# Nanobody design against a bacterial PqqD family protein

The target is a small bacterial protein of the PqqD family.

Target sequence: MHEEDNLNLHPDILFRAVPPEGVLVDQRVPSVMVVNATGLRMLEMIREKGSRKAVILALADEYEALAETISADVDAFLDDLRSRDMLS

The binder is a nanobody (VHH) that starts as: EVQLVESGGGLVQPGRSLTLSCAASGFTVGFHRITWYRQAPGKQRELVAFINIEGTDYADSVKGRFTISRDNAKNSIYLQMNSLRPEDTALYYCAAERLFFSSGSDEPDYWGQGTQVTVSS

Computed backbone of the complex, before any changes:
Amino acid sequence: MHEEDNLNLHPDILFRAVPPEGVLVDQRVPSVMVVNATGLRMLEMIREKGSRKAVILALADEYEALAETISADVDAFLDDLRSRDMLS
Amino acid sequence: EVQLVESGGGLVQPGRSLTLSCAASGFTVGFHRITWYRQAPGKQRELVAFINIEGTDYADSVKGRFTISRDNAKNSIYLQMNSLRPEDTALYYCAAERLFFSSGSDEPDYWGQGTQVTVSS
Repeated sequence: MHEEDNLNLHPDILFRAVPPEGVLVDQRVPSVMVVNATGLRMLEMIREKGSRKAVILALADEYEALAETISADVDAFLDDLRSRDMLS
Repeated sequence: EVQLVESGGGLVQPGRSLTLSCAASGFTVGFHRITWYRQAPGKQRELVAFINIEGTDYADSVKGRFTISRDNAKNSIYLQMNSLRPEDTALYYCAAERLFFSSGSDEPDYWGQGTQVTVSS
């Protein structure tokens, strides 16, 4: 179902790169968290692409990796975001 | 399920070369920090080299002799060990960081079972 492919960060979740890491702000708590380089890249791709399928395809191309292994990584990250209520 | 399987260890003479492999499943090696560690009998586990999305780095004791590399098509990490010395004798592990948020812990999330390298005449 293509509706499940839509990815939106909660509007009160902000993030900024502080290379090689990132800083994520949850304005609801409020809290500040550090994301590692992998987490930062995931957040950037979610913001840029807006869908699960597009994120997977873009990352698979960028890293010359199988879409299957990228899919596992994307889903693990999305599960982490869901556990923190960071998706809308 | 995440798995890391090391191979390529063995007994080699000083000055020779050996290539270790770490085959990963359940995640993308090119997207995560992957580290080779080693532990000799009676010593603390030490970092040898790592690779992540930004690049590579090495412990001073192996710099210039060891090279970490990645094959994304095989989802595998390698450690090329040249000019081996008796003090390189150890159990070598690959380990992966799968966390996306910093938790205050620097420990890798996943570990392989290790492969033994013995450098002796």

The site combines strand residues of the target, including L24 and M33 to V35, with the loop residue N36 and a helical surface that includes T38, M42, Y63, D73, F77, D80 and R84. In the starting design, the binder's CDR1 loop lies against the helices, CDR2 reaches target P20, A37 and Y63, and CDR3 runs from target D73 to the strand. Numbering is sequential along each chain and follows no antibody scheme.

Effects on binding are judged from predicted complexes, so structures and outcomes alike are computed, not measured. Each candidate is made from, and compared with, the best design so far, called the parent.

Candidate 1. F31L in CDR1 and S102A in CDR3 are predicted to render the binder more potent. L31 keeps the contacts with target T38, Y63 and D73 but gives up those the ring made with R41, M42 and L59. A102 holds the same backbone hydrogen bond to target V34 as serine, and binder R98 gains a bond to the backbone of target A72. The contacts do not clearly explain the gain, and neither change can be credited alone. Both are carried forward.

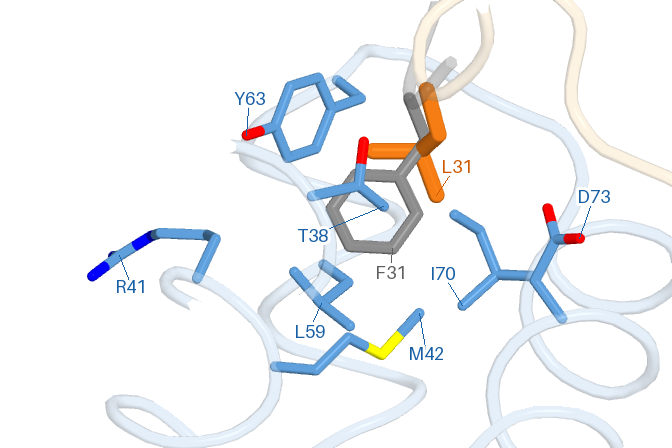
F31L beside target T38, M42, Y63 and D73, with the old side chain gray, the new one orange and target residues blue. In every panel, a dashed line is a polar contact in that particular model; a bond that most other predictions lack is treated as absent in the text.

Candidate 2. Per the model, F27W in CDR1 with R98Y in CDR3 probably lowers affinity sharply. Position 27 only grazes the target with either ring. Tyrosine at 98 finds no stable contact, so the salt bridge to target D73 and the bond to the A72 backbone disappear. Losing the positive partner of that carboxylate is the likelier cause. The parent stays.

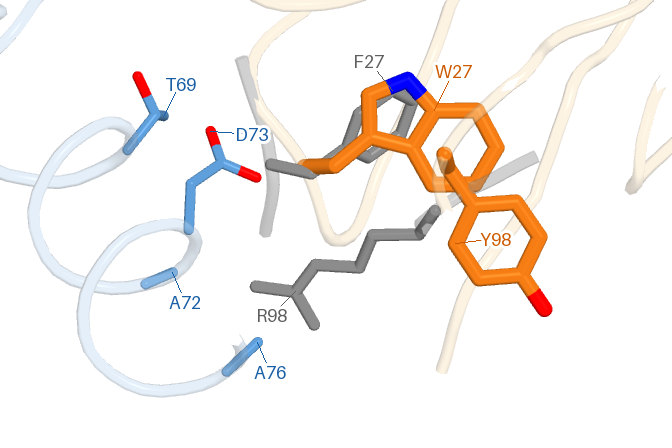
R98Y and F27W with target T69, A72, D73 and A76.

Candidate 3. With L99D and F101W in place in CDR3, the binder is predicted to outperform the parent. D99 keeps the backbone hydrogen bond to target N36. W101 still lies against target M33, V35 and R84, now reaches L24 and L81, and hydrogen-bonds to D80. An indole plausibly suits this hydrophobic pocket with an acidic rim, since it offers both a broader ring and an NH donor. The changes are not tested apart, and both join the parent.

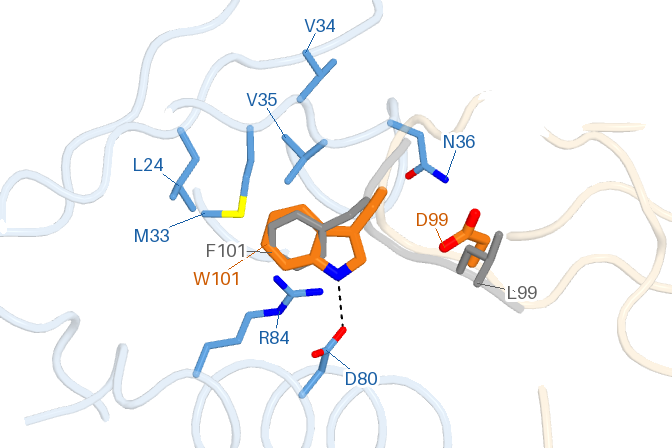
F101W and L99D with target L24, M33, V35, N36, D80 and R84.

Candidate 4. The H32N, A102W variant's predicted affinity decreases greatly. N32 loses the histidine's hydrogen bond to target D73. W102 abandons the backbone pairing with target V34 and moves against M33, V35, D80 and R84, the pocket that binder W101 fills in the parent. W101 now pairs with the backbone of target N36, and binder R98 loses its salt bridge. CDR3 appears to slip by one residue. Neither change is kept.

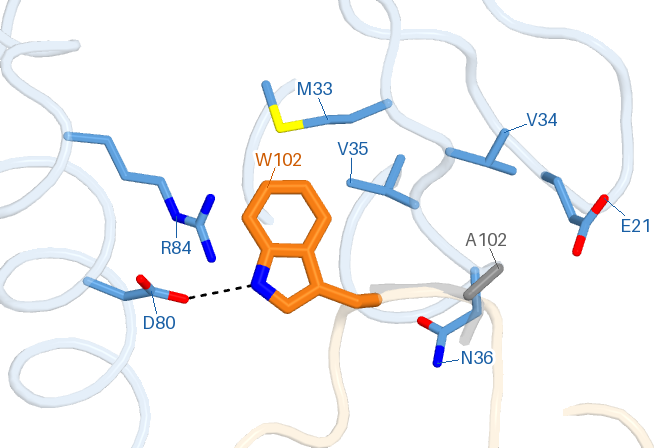
A102W with target M33, V34, V35, D80 and R84.

Candidate 5. F100T and A102L, both in CDR3, render the binder far less potent in the prediction. The parent's F100 sits among target T38, G39, M42, A76 and F77 and pairs with the N36 backbone, whereas threonine merely brushes N36. L102 leaves target V34 for M33, V35 and R84, and binder W101 takes over the N36 pairing. The loop again seems to shift, perhaps because one pocket is vacated while a new hydrophobic side chain competes for the other. The parent is retained.

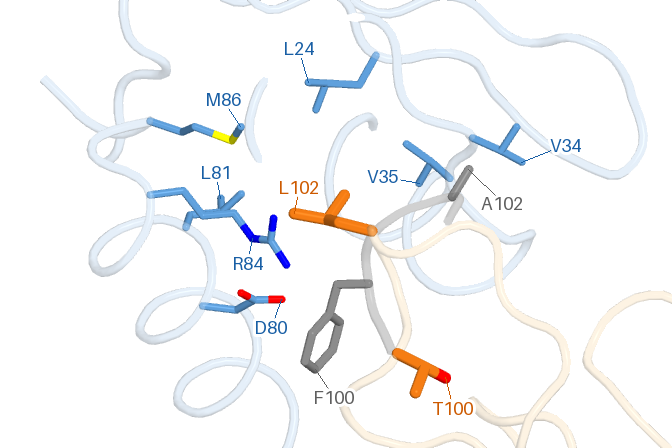
F100T and A102L, with the old binder laid onto the new pose, near target L24, V34, V35, D80 and R84.

Candidate 6. Per the model, W101E with A102W probably lowers affinity by a wide margin. E101 forms a salt bridge with target R84 but loses the indole's hydrophobic contacts and its bond to D80. W102 rests against target V35 and N36 without the backbone pairing to V34. An ion pair at the rim seems a poor exchange for a filled pocket and a paired strand. Both changes are dropped.

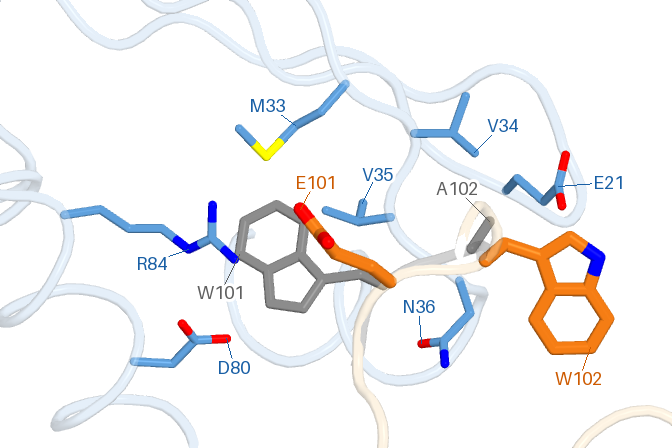
W101E and A102W with target M33, V34, V35, N36, D80 and R84.

Candidate 7. With H32F in CDR1, I53A in CDR2 and E97K in CDR3, the binder is expected to outperform the parent. F32 loses the hydrogen bond to target D73, A53 trades contact with target Y63 for a light touch on A37 and T38, and position 97 has no lasting contact before or after. Elsewhere, binder L31 reaches target M42, and binder E54 bonds to the target A37 backbone while nearing the like-charged E21. Binder T28 loses its bonds to target T69 and I70. These mixed shifts leave the gain largely unexplained. All three changes pass into the new parent.

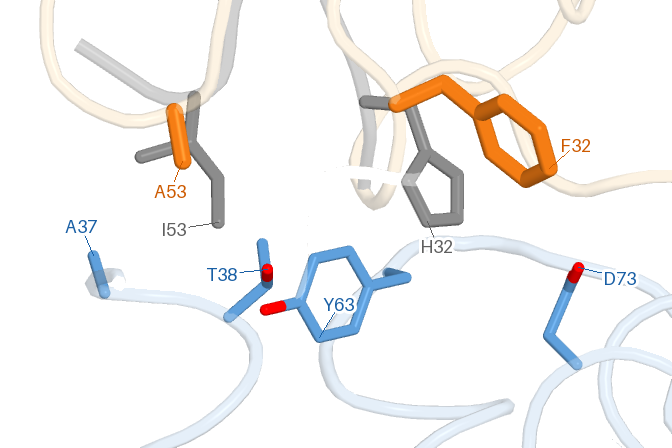
I53A and H32F with target A37, T38, Y63 and D73.

Candidate 8. The modelled affinity of the T28N, E54Q, D99N variant decreases. In CDR1, N28 picks up target T69 and I70 but loses threonine's side-chain bond to D73. In CDR2, Q54 loses the bond to the target A37 backbone and only skims P20 and A37. N99 retains just its backbone bond to target N36, whereas this parent's aspartate also engages N36 by its side chain and T38 by its backbone. Several small polar losses may add up. The parent stands.

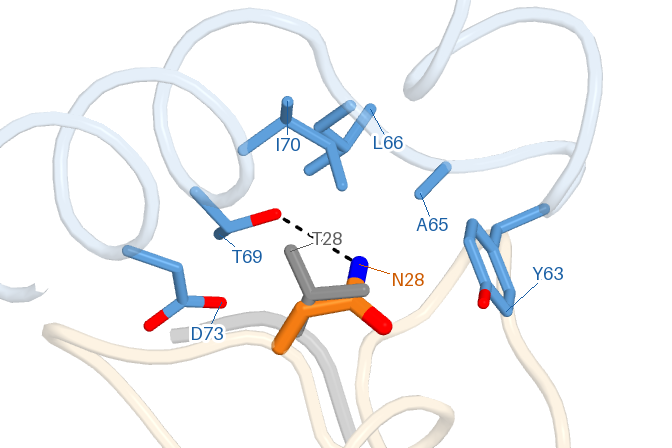
T28N with target T69, I70 and D73.

Candidate 9. L31V and F32D, neighbours in CDR1, are predicted to render the binder much less potent. Leucine spans target T38, M42, Y63, I70 and D73, while the shorter valine reaches only Y63. D32 places a negative charge near target D73, and binder E54 loses its hold on target P20 and the A37 backbone. Thinner packing and charge repulsion could both contribute. The candidate is set aside.

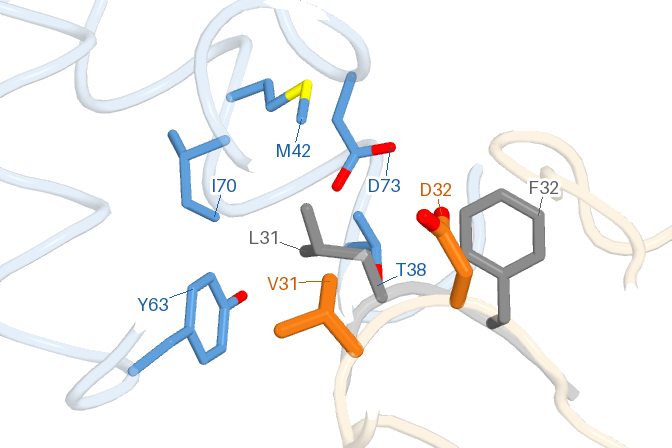
L31V and F32D with target T38, M42, Y63, I70 and D73.

Candidate 10. Per the model, T28V, D99K and A102V together probably leave affinity about the same. V28 exchanges a side-chain bond to target D73 for nonpolar contact with A65, T69 and I70. K99 keeps only the backbone bond to target N36. V102 preserves the pairing with target V34 and adds contact with E21 and N36. Gains may offset losses, or these positions may tolerate some variety because they bond through the main chain. The parent is unchanged.

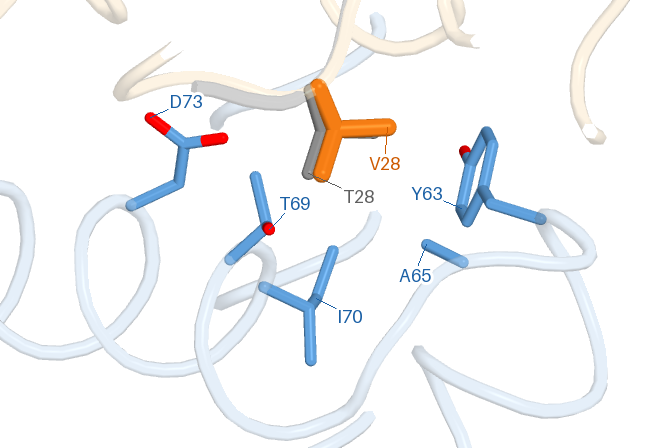
T28V with target A65, T69, I70 and D73.

Candidate 11. With T28L and W101H in place, the binder is predicted to underperform the parent badly. The model cannot place this candidate on the target reliably, so its contacts are unknown. In the parent, T28 bonds to target D73 and W101 fills the pocket between the target's strands and helix. The smaller, more polar histidine may fill it poorly, but a cost from L28 cannot be excluded. Neither change is kept.

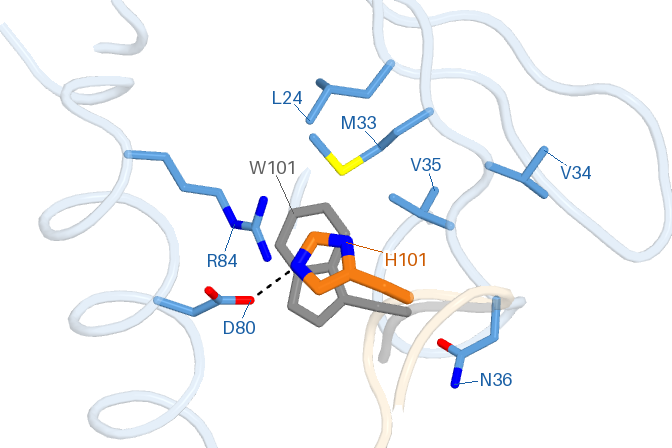
W101H with target L24, M33, V35, D80 and R84.

Candidate 12. The E54H, F100L variant's computed affinity falls steeply. H54 touches target P20 but loses A37. L100 keeps the backbone pairing with target N36 and contact with T38 and F77, yet no longer meets G39, M42 or A76. This suggests that the pocket needs the breadth of a ring as well as hydrophobicity, though the CDR2 change may share the blame. The parent stays.

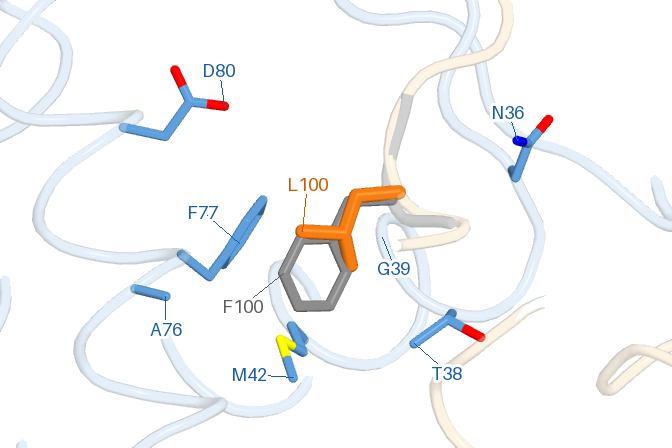
F100L with target N36, T38, G39, M42, A76 and F77.

Candidate 13. L31V and R98F are expected to render the binder far less potent. V31 contacts target T38 and Y63 but falls short of M42, I70 and D73. F98 lies against target A76, as arginine does, but cannot form the salt bridge with D73. The result echoes candidates 2 and 9, although none of them isolates either position. Both changes are dropped.

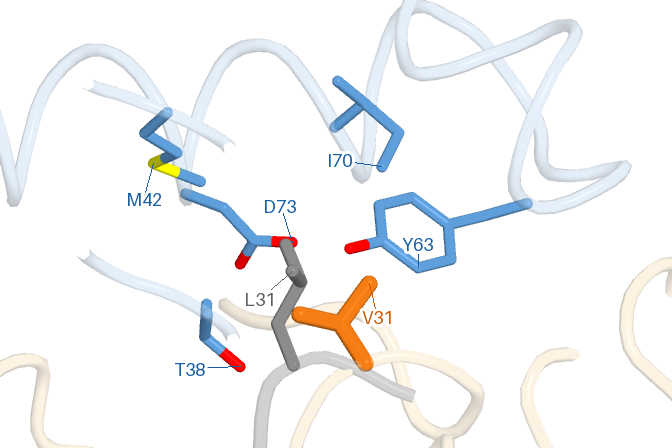
L31V with target T38, M42, Y63, I70 and D73.

Candidate 14. Per the model, D99I, A102G and S103G in CDR3 probably lower affinity substantially. I99 stays against target N36 and keeps its backbone bond there, but loses the side-chain bond and the link to T38. G102 still pairs with target V34 but has no methyl to rest on it, and position 103 makes no steady contact either way. Binder W101 loses target F77 and its bond to N36. Adjacent glycines may leave the loop too flexible. The parent is retained.

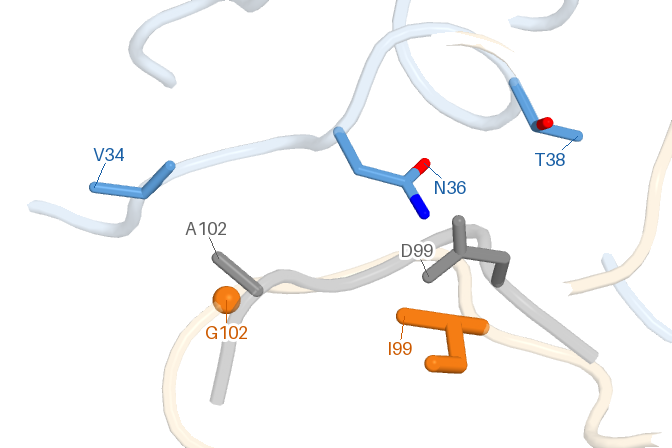
D99I and A102G with target V34, N36 and T38.

Candidate 15. With L31F and W101F restoring the starting residues, the binder is predicted to fall far below the parent. F31 keeps all of leucine's contacts and adds target L59. F101 remains against target M33, V35, F77 and D80 but loses L24, L81, R84 and the hydrogen bond to D80. The visible losses point to position 101, consistent with candidate 3, although F31 may also carry a cost. The parent stands.

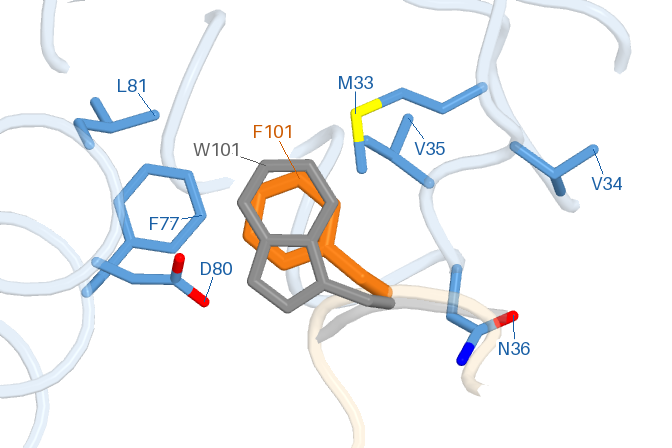
W101F with target M33, V35, F77, D80 and L81.

Candidate 16. The T28D, F32K variant's predicted affinity decreases markedly. D28 contacts target T69 and I70 and keeps the backbone bond to D73, but replaces a hydroxyl bonded to that carboxylate with a like charge. K32 only brushes target T38 and D73 and forms no salt bridge. Binder L31 also loses its packing against target T38 and M42. Repulsion at D73 is a plausible contributor. Neither change is kept.

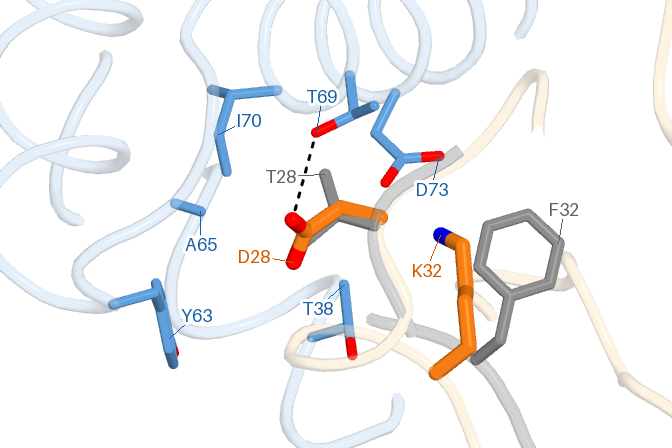
T28D and F32K with target T38, T69, I70 and D73.

Candidate 17. F100A, W101Y and A102T render the binder much less potent in the model. A100 keeps the backbone pairing with target N36 but touches only F77 in its pocket. Y101 still hydrogen-bonds to target D80, yet loses L24, F77, L81 and R84. T102 makes the same contacts as the valine of candidate 10, so the underfilled pockets are the likelier cause. The parent stays.

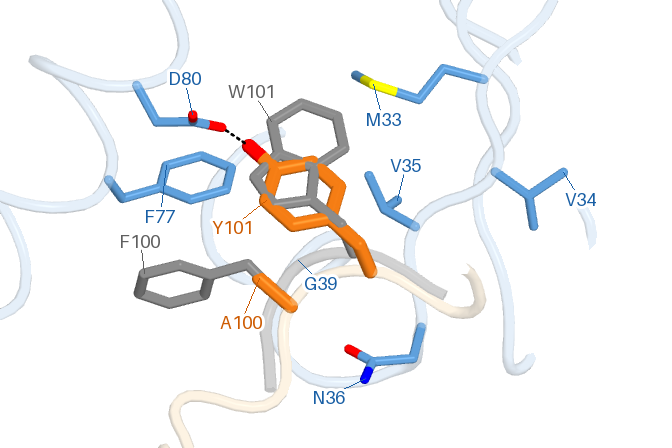
W101Y and F100A with target M33, V35, N36, G39, F77 and D80.

The best design overall is candidate 7, which carries F31L, H32F, I53A, E97K, L99D, F101W and S102A. It is predicted to bind far better than the starting design, and its interface is modelled with confidence.

Final sequence: EVQLVESGGGLVQPGRSLTLSCAASGFTVGLFRITWYRQAPGKQRELVAFINAEGTDYADSVKGRFTISRDNAKNSIYLQMNSLRPEDTALYYCAAKRDFWASGSDEPDYWGQGTQVTVSS

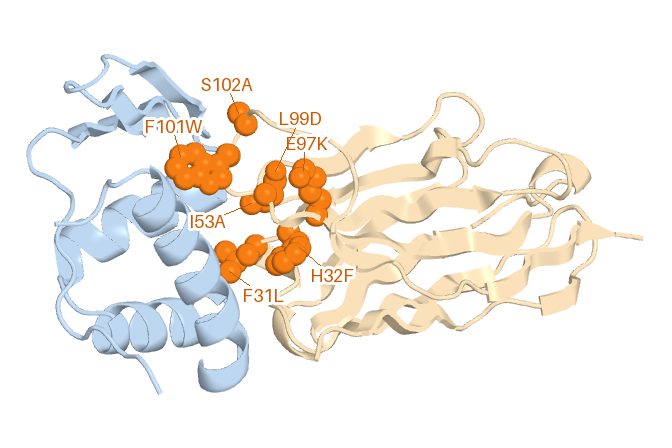
The whole final complex, with the target pale blue, the binder pale orange and side chains that differ from the start as orange spheres.

Every candidate combines changes, so the preferences of single positions are inferred. The predictions favor an interface carried by CDR3, with two aromatic anchors. Phenylalanine at 100 fills the space among target T38, G39, M42, A76 and F77. Tryptophan at 101 covers target L24, M33, V35 and L81 while donating a hydrogen bond to D80. Every candidate that shrinks either anchor fares far worse. Around them, the binder's backbone pairs with target V34 and N36, aspartate at 99 adds polar contact with N36, and arginine at 98 answers the charge of target D73. Position 102 is best kept small: alanine is favored and valine appears tolerated, while leucine and tryptophan accompany loss of the strand pairing.

Outside CDR3, the predictions favor leucine at 31 against target T38, M42, Y63 and I70, a small uncharged residue such as threonine or valine at 28, and glutamate retained at 54 by the target A37 backbone. They disfavor acidic CDR1 residues beside target D73, valine at 31, aromatics in place of R98, and paired glycines just after the anchors.